The target is an F-box domain-containing protein from Caenorhabditis.

Target sequence: MSDSNSFPFLKLPFLIIQNVVHHMSCTEITELSLCSRRSKRIVQSVRCPEPAYIKIYLHRKNMSIYIMNKDRAQCSFWTVAMRRENDPFKYRVYTIGGVDVRIAKIHECGFQIEAVENPEKPMKLVVDHLKDVFKLPLEVVLMPDKIKDFLRFIPIFPVCKTLLLNGAEAITKEELQYIKDNVVVEYLFDCSIPIN

Starting nanobody (VHH), numbered sequentially along the chain: ELQLVESGGGLVQAGGSLTVSCAASGFTFSDYFMHWSRQAPGKERELVATIFEPGQTFYADTVKGRFTISRDNAKNTLYLQMNSLKPEDTAMYYCARSDDGSYFPAYWGQGTQVTVSG

Predicted structure:
Amino acid sequence: MSDSNSFPFLKLPFLIIQNVVHHMSCTEITELSLCSRRSKRIVQSVRCPEPAYIKIYLHRKNMSIYIMNKDRAQCSFWTVAMRRENDPFKYRVYTIGGVDVRIAKIHECGFQIEAVENPEKPMKLVVDHLKDVFKLPLEVVLMPDKIKDFLRFIPIFPVCKTLLLNGAEAITKEELQYIKDNVVVEYLFDCSIPIN
Amino acid sequence: ELQLVESGGGLVQAGGSLTVSCAASGFTFSDYFMHWSRQAPGKERELVATIFEPGQTFYADTVKGRFTISRDNAKNTLYLQMNSLKPEDTAMYYCARSDDGSYFPAYWGQGTQVTVSG
């Protein structure tokens, strides 16, 4: 039995692979990047023209990652949900950074990450993966109101282009200093939250 | 108590337009994903559109470009503007609120009937 008759996609000349990947949608590139380390390396080698930045949204009821184009329209959407009984979505297991993560396709351009206890952990793995694949700046909205121990989310974005920190409930000076010490904000830090 | 009350359904000719709305009460409206779903006779309920904030919307392919979801957080009201209506858009249209910390629609209104005649 000879492998010389096989012609898998990943053995094609680089310029052919690059042209195929260049015509794929953001969602198709994402799905391919999750298939294997080899698939991830292939898509990393090609610039995807539509995405312009990654938006991270952290709110007590909505923890989401958006891949956005230059017109501020979303190319794809990710949300994090705590595991629950009777979840209707079909989750698949993907290995990201050596860790198994349960991900469901919930919409044509939408994905859901299942979390058990610590939503920040699988969320960080997915953000890191998306940053590696698309090489895009981060824009972060953090609304810490009623998020238990919200500083646990800070490692998701150690470097970002913009950080909007907003909310009605105050944070402490120590919490603000922690954010300043652990997040490099390259362009705009907008702090609209009360400080005690 | 959580309440979702749809209105604005009716009979419309193919090619026409209609806006349905949903009045929400009993929860902090702005905290949640809101959805429109529909169920045609003899069919499973299908998700039509989802919104969290302006510019963060999703649509089923069958309605993309024709339907627009919007919300008014000051009035606790969700809207679906439906243009270029087709007979296959005939369905009971349901407003839904997500579960806590989830995209998944979990709480439903009674629905409003939209009937498109050809």

All structures and binding effects described here are computational predictions, and none comes from an experimental measurement.

## Candidate 1: E53D

The first mutation is E to D at position 53, in the binder's CDR2, where E53 forms a salt bridge with target K55. Against the reference, meaning the best design so far and for now the starting one, E53D is predicted to leave binding about unchanged. The shorter D53 loses the bridge and only grazes target Y57, suggesting that this particular bridge is dispensable. E53 stays.

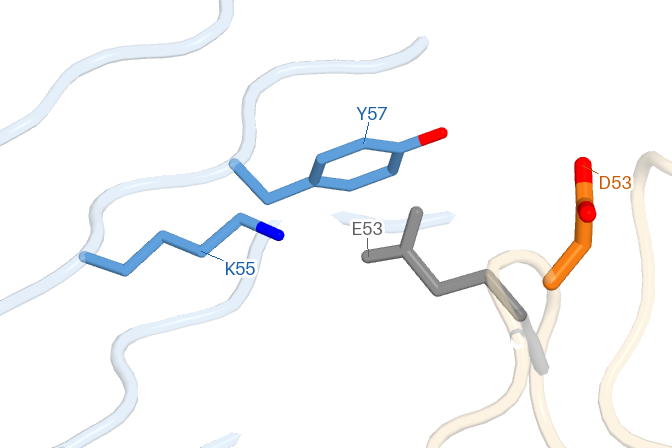
E53D, with the old side chain in gray, the new one in orange and target K55 and Y57 in blue. Only one of the repeated predictions is pictured each time, with dashes for its possible hydrogen bonds; only those that persist from model to model count as bonds in the text.

## Candidate 2: F52T

Next comes F to T at position 52, where the CDR2 phenylalanine rests against target Y57 and N62. The mutation is predicted to be unfavorable for binding, and it is dropped. No reliable pose emerges, so we can only infer that the small, polar threonine supplies too little hydrophobic surface.

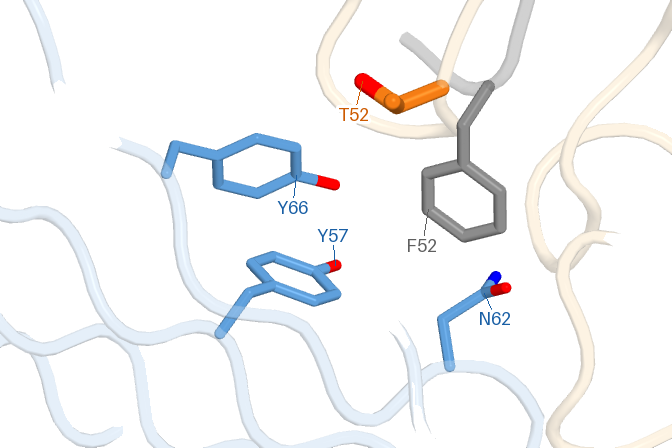
F52T beside target Y57, N62 and Y66.

## Candidate 3: G55T

This candidate changes G to T at position 55, a CDR2 site that only brushes target R72 and Q74. In the presence of G55T, modelled binding appears unaffected. T55 makes the same faint contacts, so there seems to be room for a side chain but little for it to grip. G55 stays.

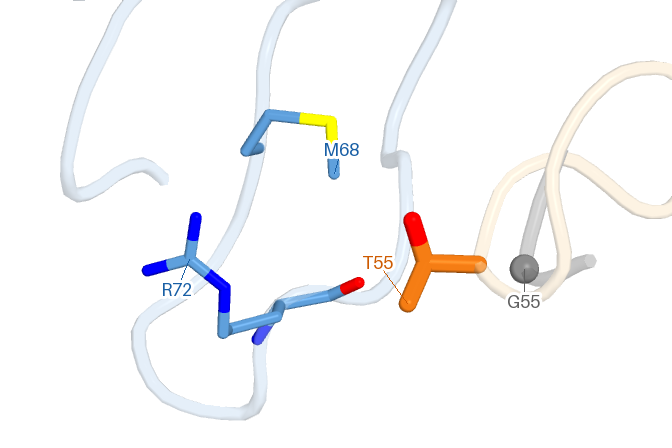
G55T near target M68 and R72.

## Candidate 4: F58M

Here the mutation is F to M at position 58 in CDR2, whose ring lies against target Q74 and F77. The prediction is a binder likely on par with the reference. M58 keeps both partners and also reaches target H107, which suggests that an aromatic ring is not required. The reference is unchanged.

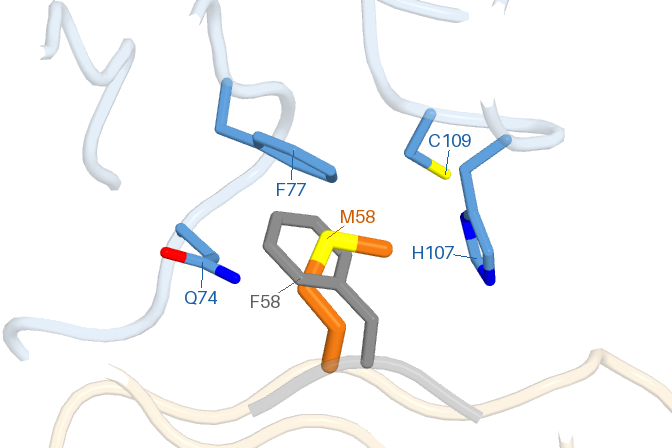
F58M among target Q74, F77, H107 and C109.

## Candidate 5: F58A and V at 104

Two mutations come together: F to A at position 58, and F to V at position 104 in CDR3. F58 contacts target Q74 and F77, while F104 sits on target loop residues P88 and F89. Against the reference, the pair is predicted to make a better binder, and both are carried forward.

A58 touches target F77 and H107, and V104 keeps both loop partners. Binder F52 also trades its packing on target Y57 and N62 for F77 and a backbone hydrogen bond to N62, while binder Y103 gains a backbone hydrogen bond to target Q112. Removing bulk may let the loops settle differently, but neither mutation can be credited alone.

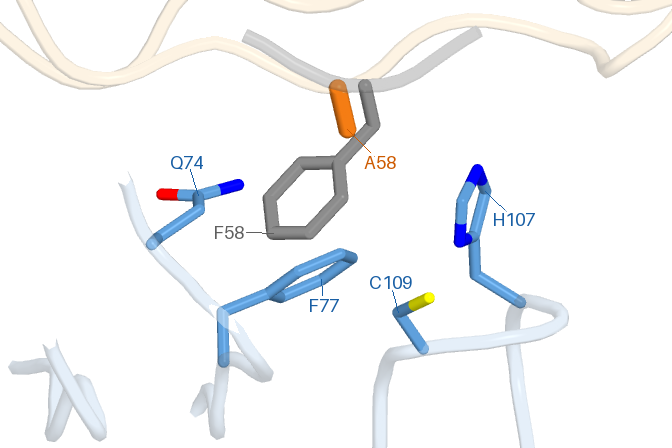
F58A among target Q74, F77, H107 and C109.

## Candidate 6: V104Y

Now V becomes Y at position 104, where the valine contacts target P88 and F89. The mutation is computed to be favorable for binding and enters the reference. Y104 keeps the same partners, and its ring plausibly covers proline and phenylalanine better than valine does. Elsewhere, binder S102 gains a hydrogen bond to target Q112, and binder D99 loses its salt bridge with target R84.

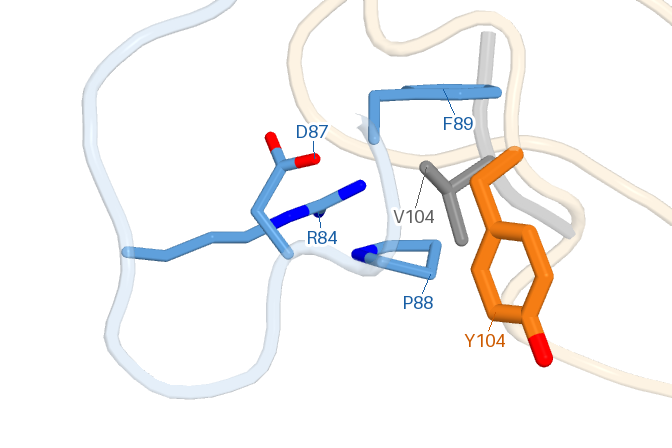
V104Y beside target R84, D87, P88 and F89.

## Candidate 7: D100N

The mutation is D to N at position 100 in CDR3, where the aspartate forms a salt bridge with target K61. With D100N present, predicted binding appears enhanced, and this candidate becomes the reference.

In place of the bridge, N100 hydrogen-bonds to the backbone of target M82 through both its own backbone and its side chain. It also leans on target R84 and hydrogen-bonds to it. An amide can donate hydrogen bonds where a carboxylate only accepts them, which may suit the target strand carrying M82.

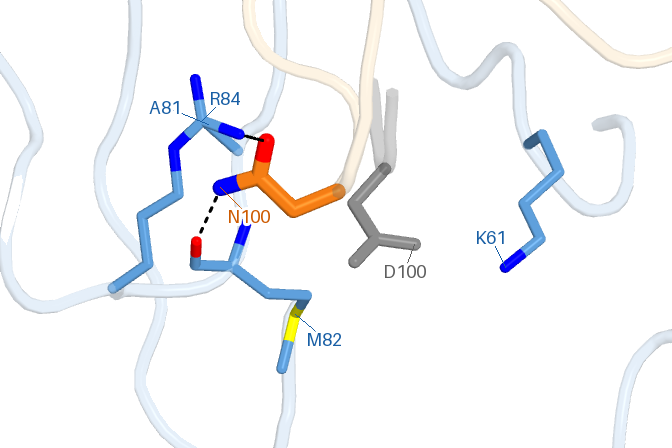
D100N with target K61, A81, M82 and R84.

## Candidate 8: Y59L

This candidate changes Y to L at position 59, a CDR2 residue with a backbone hydrogen bond to target H107. The computed binder is roughly level with the reference, so Y59 stays. L59 preserves the bond, as expected of a contact that does not use the side chain. Binder N100 loses its hydrogen bond to target R84 without evident cost.

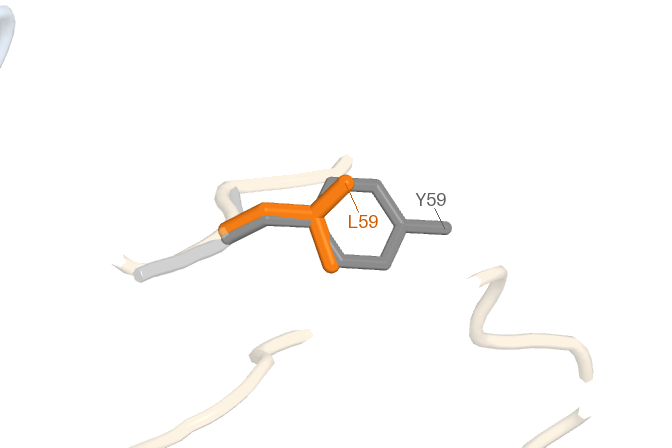
Y59L, with no target residue close enough to be drawn.

## Candidate 9: D31L

In CDR1, D becomes L at position 31. D31 lies against target H59 and K61 and forms a salt bridge with R60. Against the reference, D31L is predicted to make a much poorer binder, and it is discarded. The variant cannot be placed confidently on the target. A likely reason is that leucine brings a hydrophobic group to a basic patch and cannot pair with the arginine.

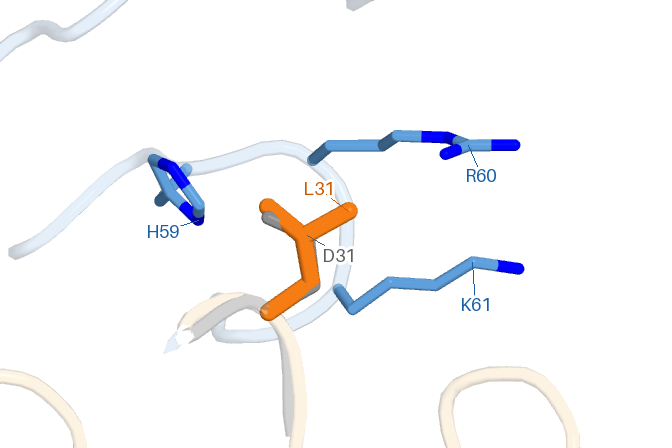
D31L laid onto the earlier design's pose, with target H59, R60 and K61.

## Candidate 10: D31E and Q56S

The mutations are D to E at position 31 and Q to S at position 56. D31 engages target H59, R60 and K61, while Q56 in CDR2 rests on target Y66 and M68. Together they are predicted to be neutral for binding, and neither is kept.

E31 retains the salt bridge and contacts all three of those partners, whereas S56 keeps only target Y66. Either acid seems to serve at position 31, although opposing effects of the two mutations could cancel.

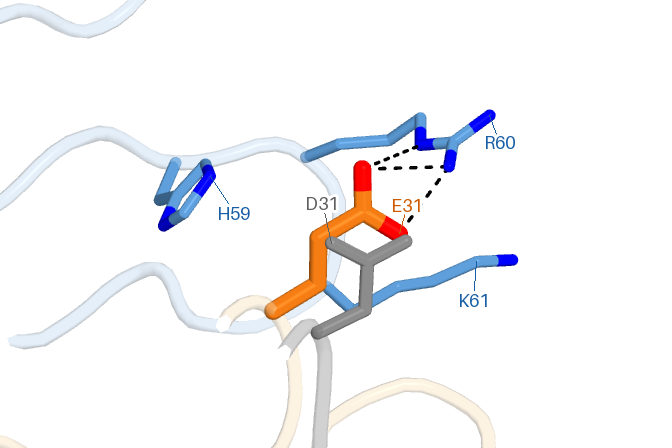
D31E beside target H59, R60 and K61.

## Candidate 11: D31G and Y32F

This pair is D to G at position 31 and Y to F at position 32. D31 pairs with target R60, and both CDR1 residues touch target K61. In their presence, modelled binding appears greatly diminished, so the reference stands. There is no dependable pose to inspect. Loss of the acid is the natural suspect, given D31L, but glycine's flexibility or the missing tyrosine hydroxyl may contribute.

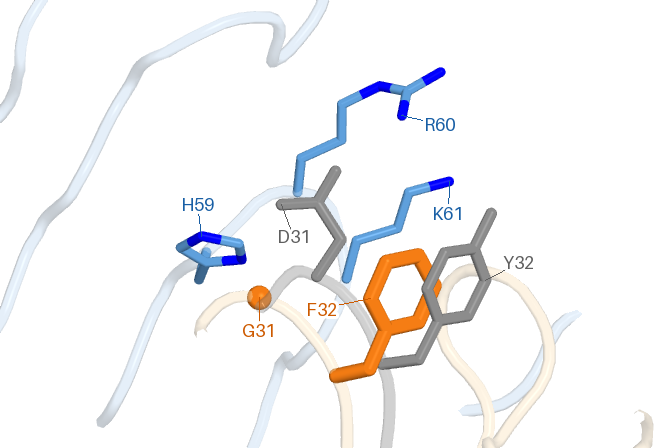
D31G and Y32F with target H59, R60 and K61.

## Candidate 12: S30P

Here S becomes P at position 30, a CDR1 residue without any consistent target contact. The prediction puts this binder about on par with the reference, and S30 stays. P30 is equally detached, which probably explains the tolerance. Hydrogen bonds to target R84 from binder N100 and the Y104 backbone disappear with no apparent penalty.

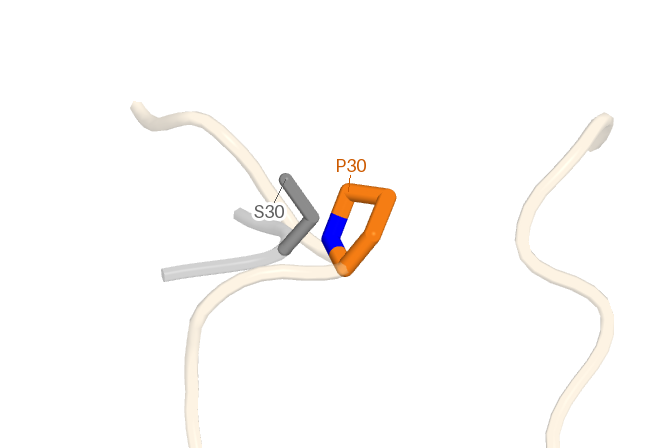
S30P, with no target residue near enough to show.

## Candidate 13: D99W and A106V

Two CDR3 residues change, D to W at position 99 and A to V at position 106. Each only skims target R84 in the reference. Against that reference, the pair is predicted to leave a far poorer binder, and both are dropped.

No trustworthy pose results, and such light contacts do not explain so large a loss. Added bulk may distort CDR3, or a negative charge near target R84 may matter, but the two mutations cannot be separated.

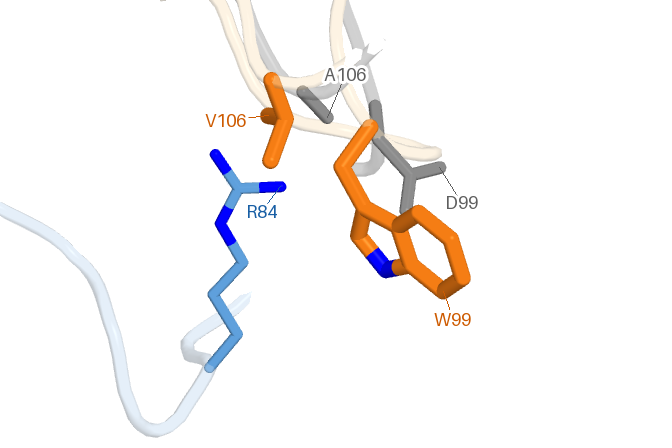
D99W and A106V laid onto the earlier design's pose, with target R84.

## Candidate 14: Y103M

The mutation is Y to M at position 103 in CDR3. Y103 nestles against target F77, F89 and I106 and makes a backbone hydrogen bond to Q112. Y103M is predicted to be unfavorable for binding and is not kept.

M103 retains all these contacts and adds target T79. Binder N100 and Y104 lose hydrogen bonds to target R84, but that also happens with the neutral S30P, so the contacts do not explain the result. Perhaps a rigid ring fits this hydrophobic cluster better than a flexible chain.

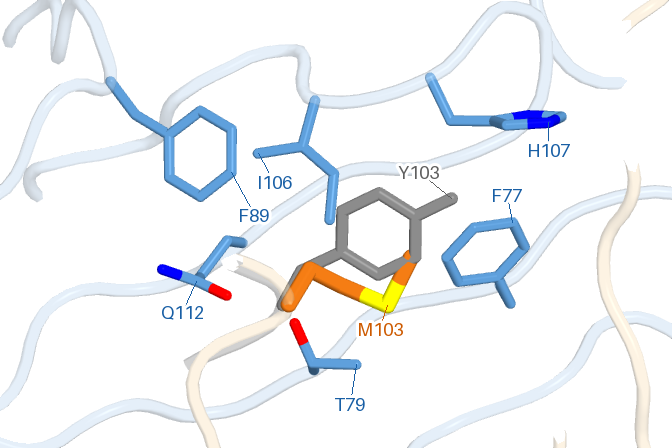
Y103M among target F77, T79, F89, I106 and Q112.

## Candidate 15: G101M

Next, G becomes M at position 101, where CDR3 passes lightly over target K61, T79, V80, A81 and Q112. With G101M present, computed binding appears diminished, and G101 stays.

M101 presses on target K61, M63 and M82, and binder D99 gains contact with target R84. However, binder N100 loses its hydrogen bonds to target M82 and R84. Glycine probably allows a close approach to the strand that a long side chain obstructs.

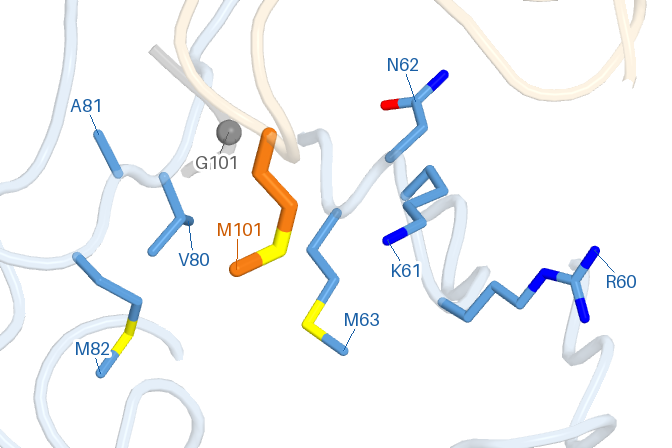
G101M with target K61, M63, V80, A81 and M82.

## Candidate 16: E53R

This candidate changes E to R at position 53. In the reference, E53 forms a salt bridge with target K55 and lies against Y57. The predicted binder is likely far looser than the reference, and it is set aside. No convincing pose is obtained. Since aspartate is tolerated earlier without the bridge, repulsion from target K55 or arginine's bulk is a likelier cause than the missing bridge alone.

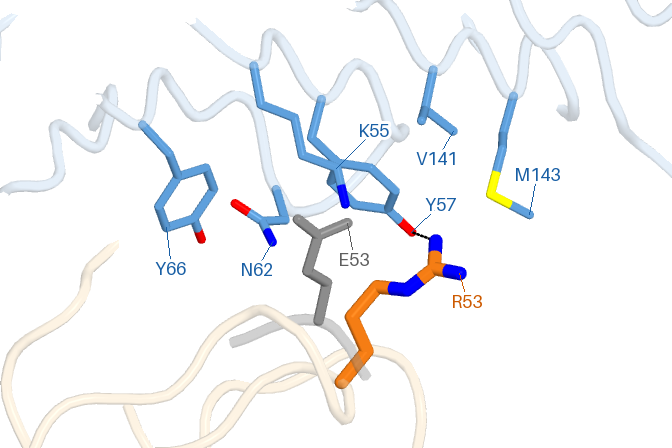
E53R near target K55, Y57, N62 and Y66.

## Candidate 17: S102N and Y103P

The mutations are S to N at position 102 and Y to P at position 103. S102 and the Y103 backbone both hydrogen-bond to target Q112, and the tyrosine ring meets target F77, F89 and I106. The pair is predicted to be strongly unfavorable for binding, and neither is kept.

The bound arrangement is uncertain. Proline removes the aromatic ring and the backbone NH while constraining the loop, all plausible causes, though N102 may share responsibility.

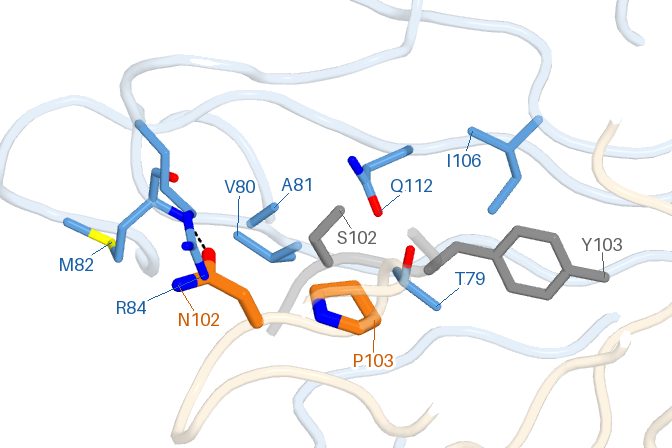
S102N and Y103P with target T79, R84, I106 and Q112.

## Candidate 18: F52M

Here F becomes M at position 52. F52 now lies against target F77 and T79, with a backbone hydrogen bond to N62. In the presence of F52M, predicted binding appears enhanced, and the mutation joins the reference.

M52 contacts target Y66 and F77. Binder E53 gains packing and a hydrogen bond with target H59, and binder D31 gains a salt bridge with target K146. Meanwhile, binder N100 loses its side-chain hydrogen bonds to target M82 and R84, and binder Y104 loses its backbone bond to R84. Unlike threonine, methionine remains long and hydrophobic, and its flexibility may let neighboring residues seat better.

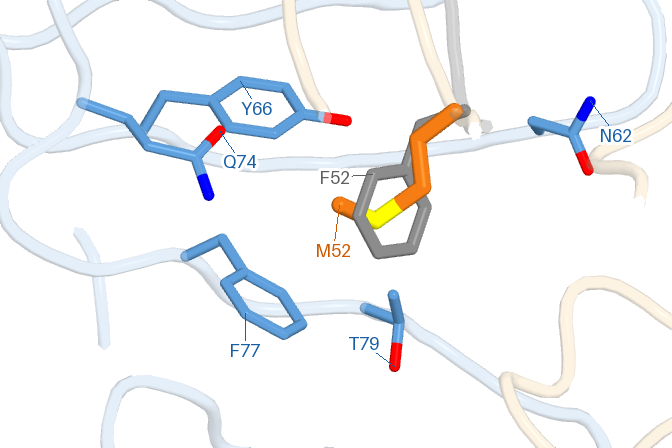
F52M among target N62, Y66, Q74, F77 and T79.

## The resulting design

Candidate 18 is the best of the series and is predicted to bind far better than the start. It carries F52M, F58A, D100N and F104Y, the last by way of valine.

Final sequence: ELQLVESGGGLVQAGGSLTVSCAASGFTFSDYFMHWSRQAPGKERELVATIMEPGQTAYADTVKGRFTISRDNAKNTLYLQMNSLKPEDTAMYYCARSDNGSYYPAYWGQGTQVTVSG

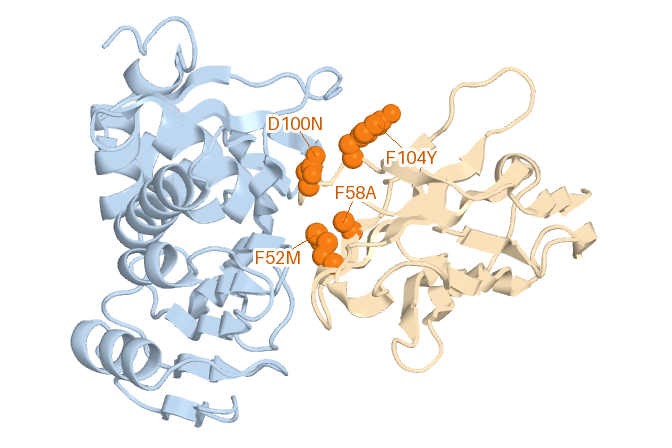
The whole final complex, with the target in pale blue, the binder in pale orange and side chains that differ from the start as orange spheres.

## What the predictions favor

The predictions favor hydrophobic side chains over the target's strands and adjoining loop. Binder Y103 covers target F77, F89 and I106 and is preferred to methionine, while binder Y104 covers target P88 and F89 and is preferred to valine. Position 52 favors a flexible methionine against target Y66 and F77. Position 58 can be as small as alanine, although that mutation is never tested alone.

Around this core, they favor an acid at binder position 31, facing target R60, and accept either acid at 53. In CDR3 they favor asparagine over aspartate at 100, although its contacts do not persist in the final model, and glycine at 101. Binder S102 and the Y103 backbone supply hydrogen bonds to target Q112. Binder positions 30, 55 and 59 tolerate the mutations tried without predicted gain.

The predictions argue against removing the acid at 31, placing arginine at 53, shrinking 52 to threonine or filling 101 with a long side chain. They also disfavor enlarging 99 and 106 together, and combining asparagine at 102 with proline at 103.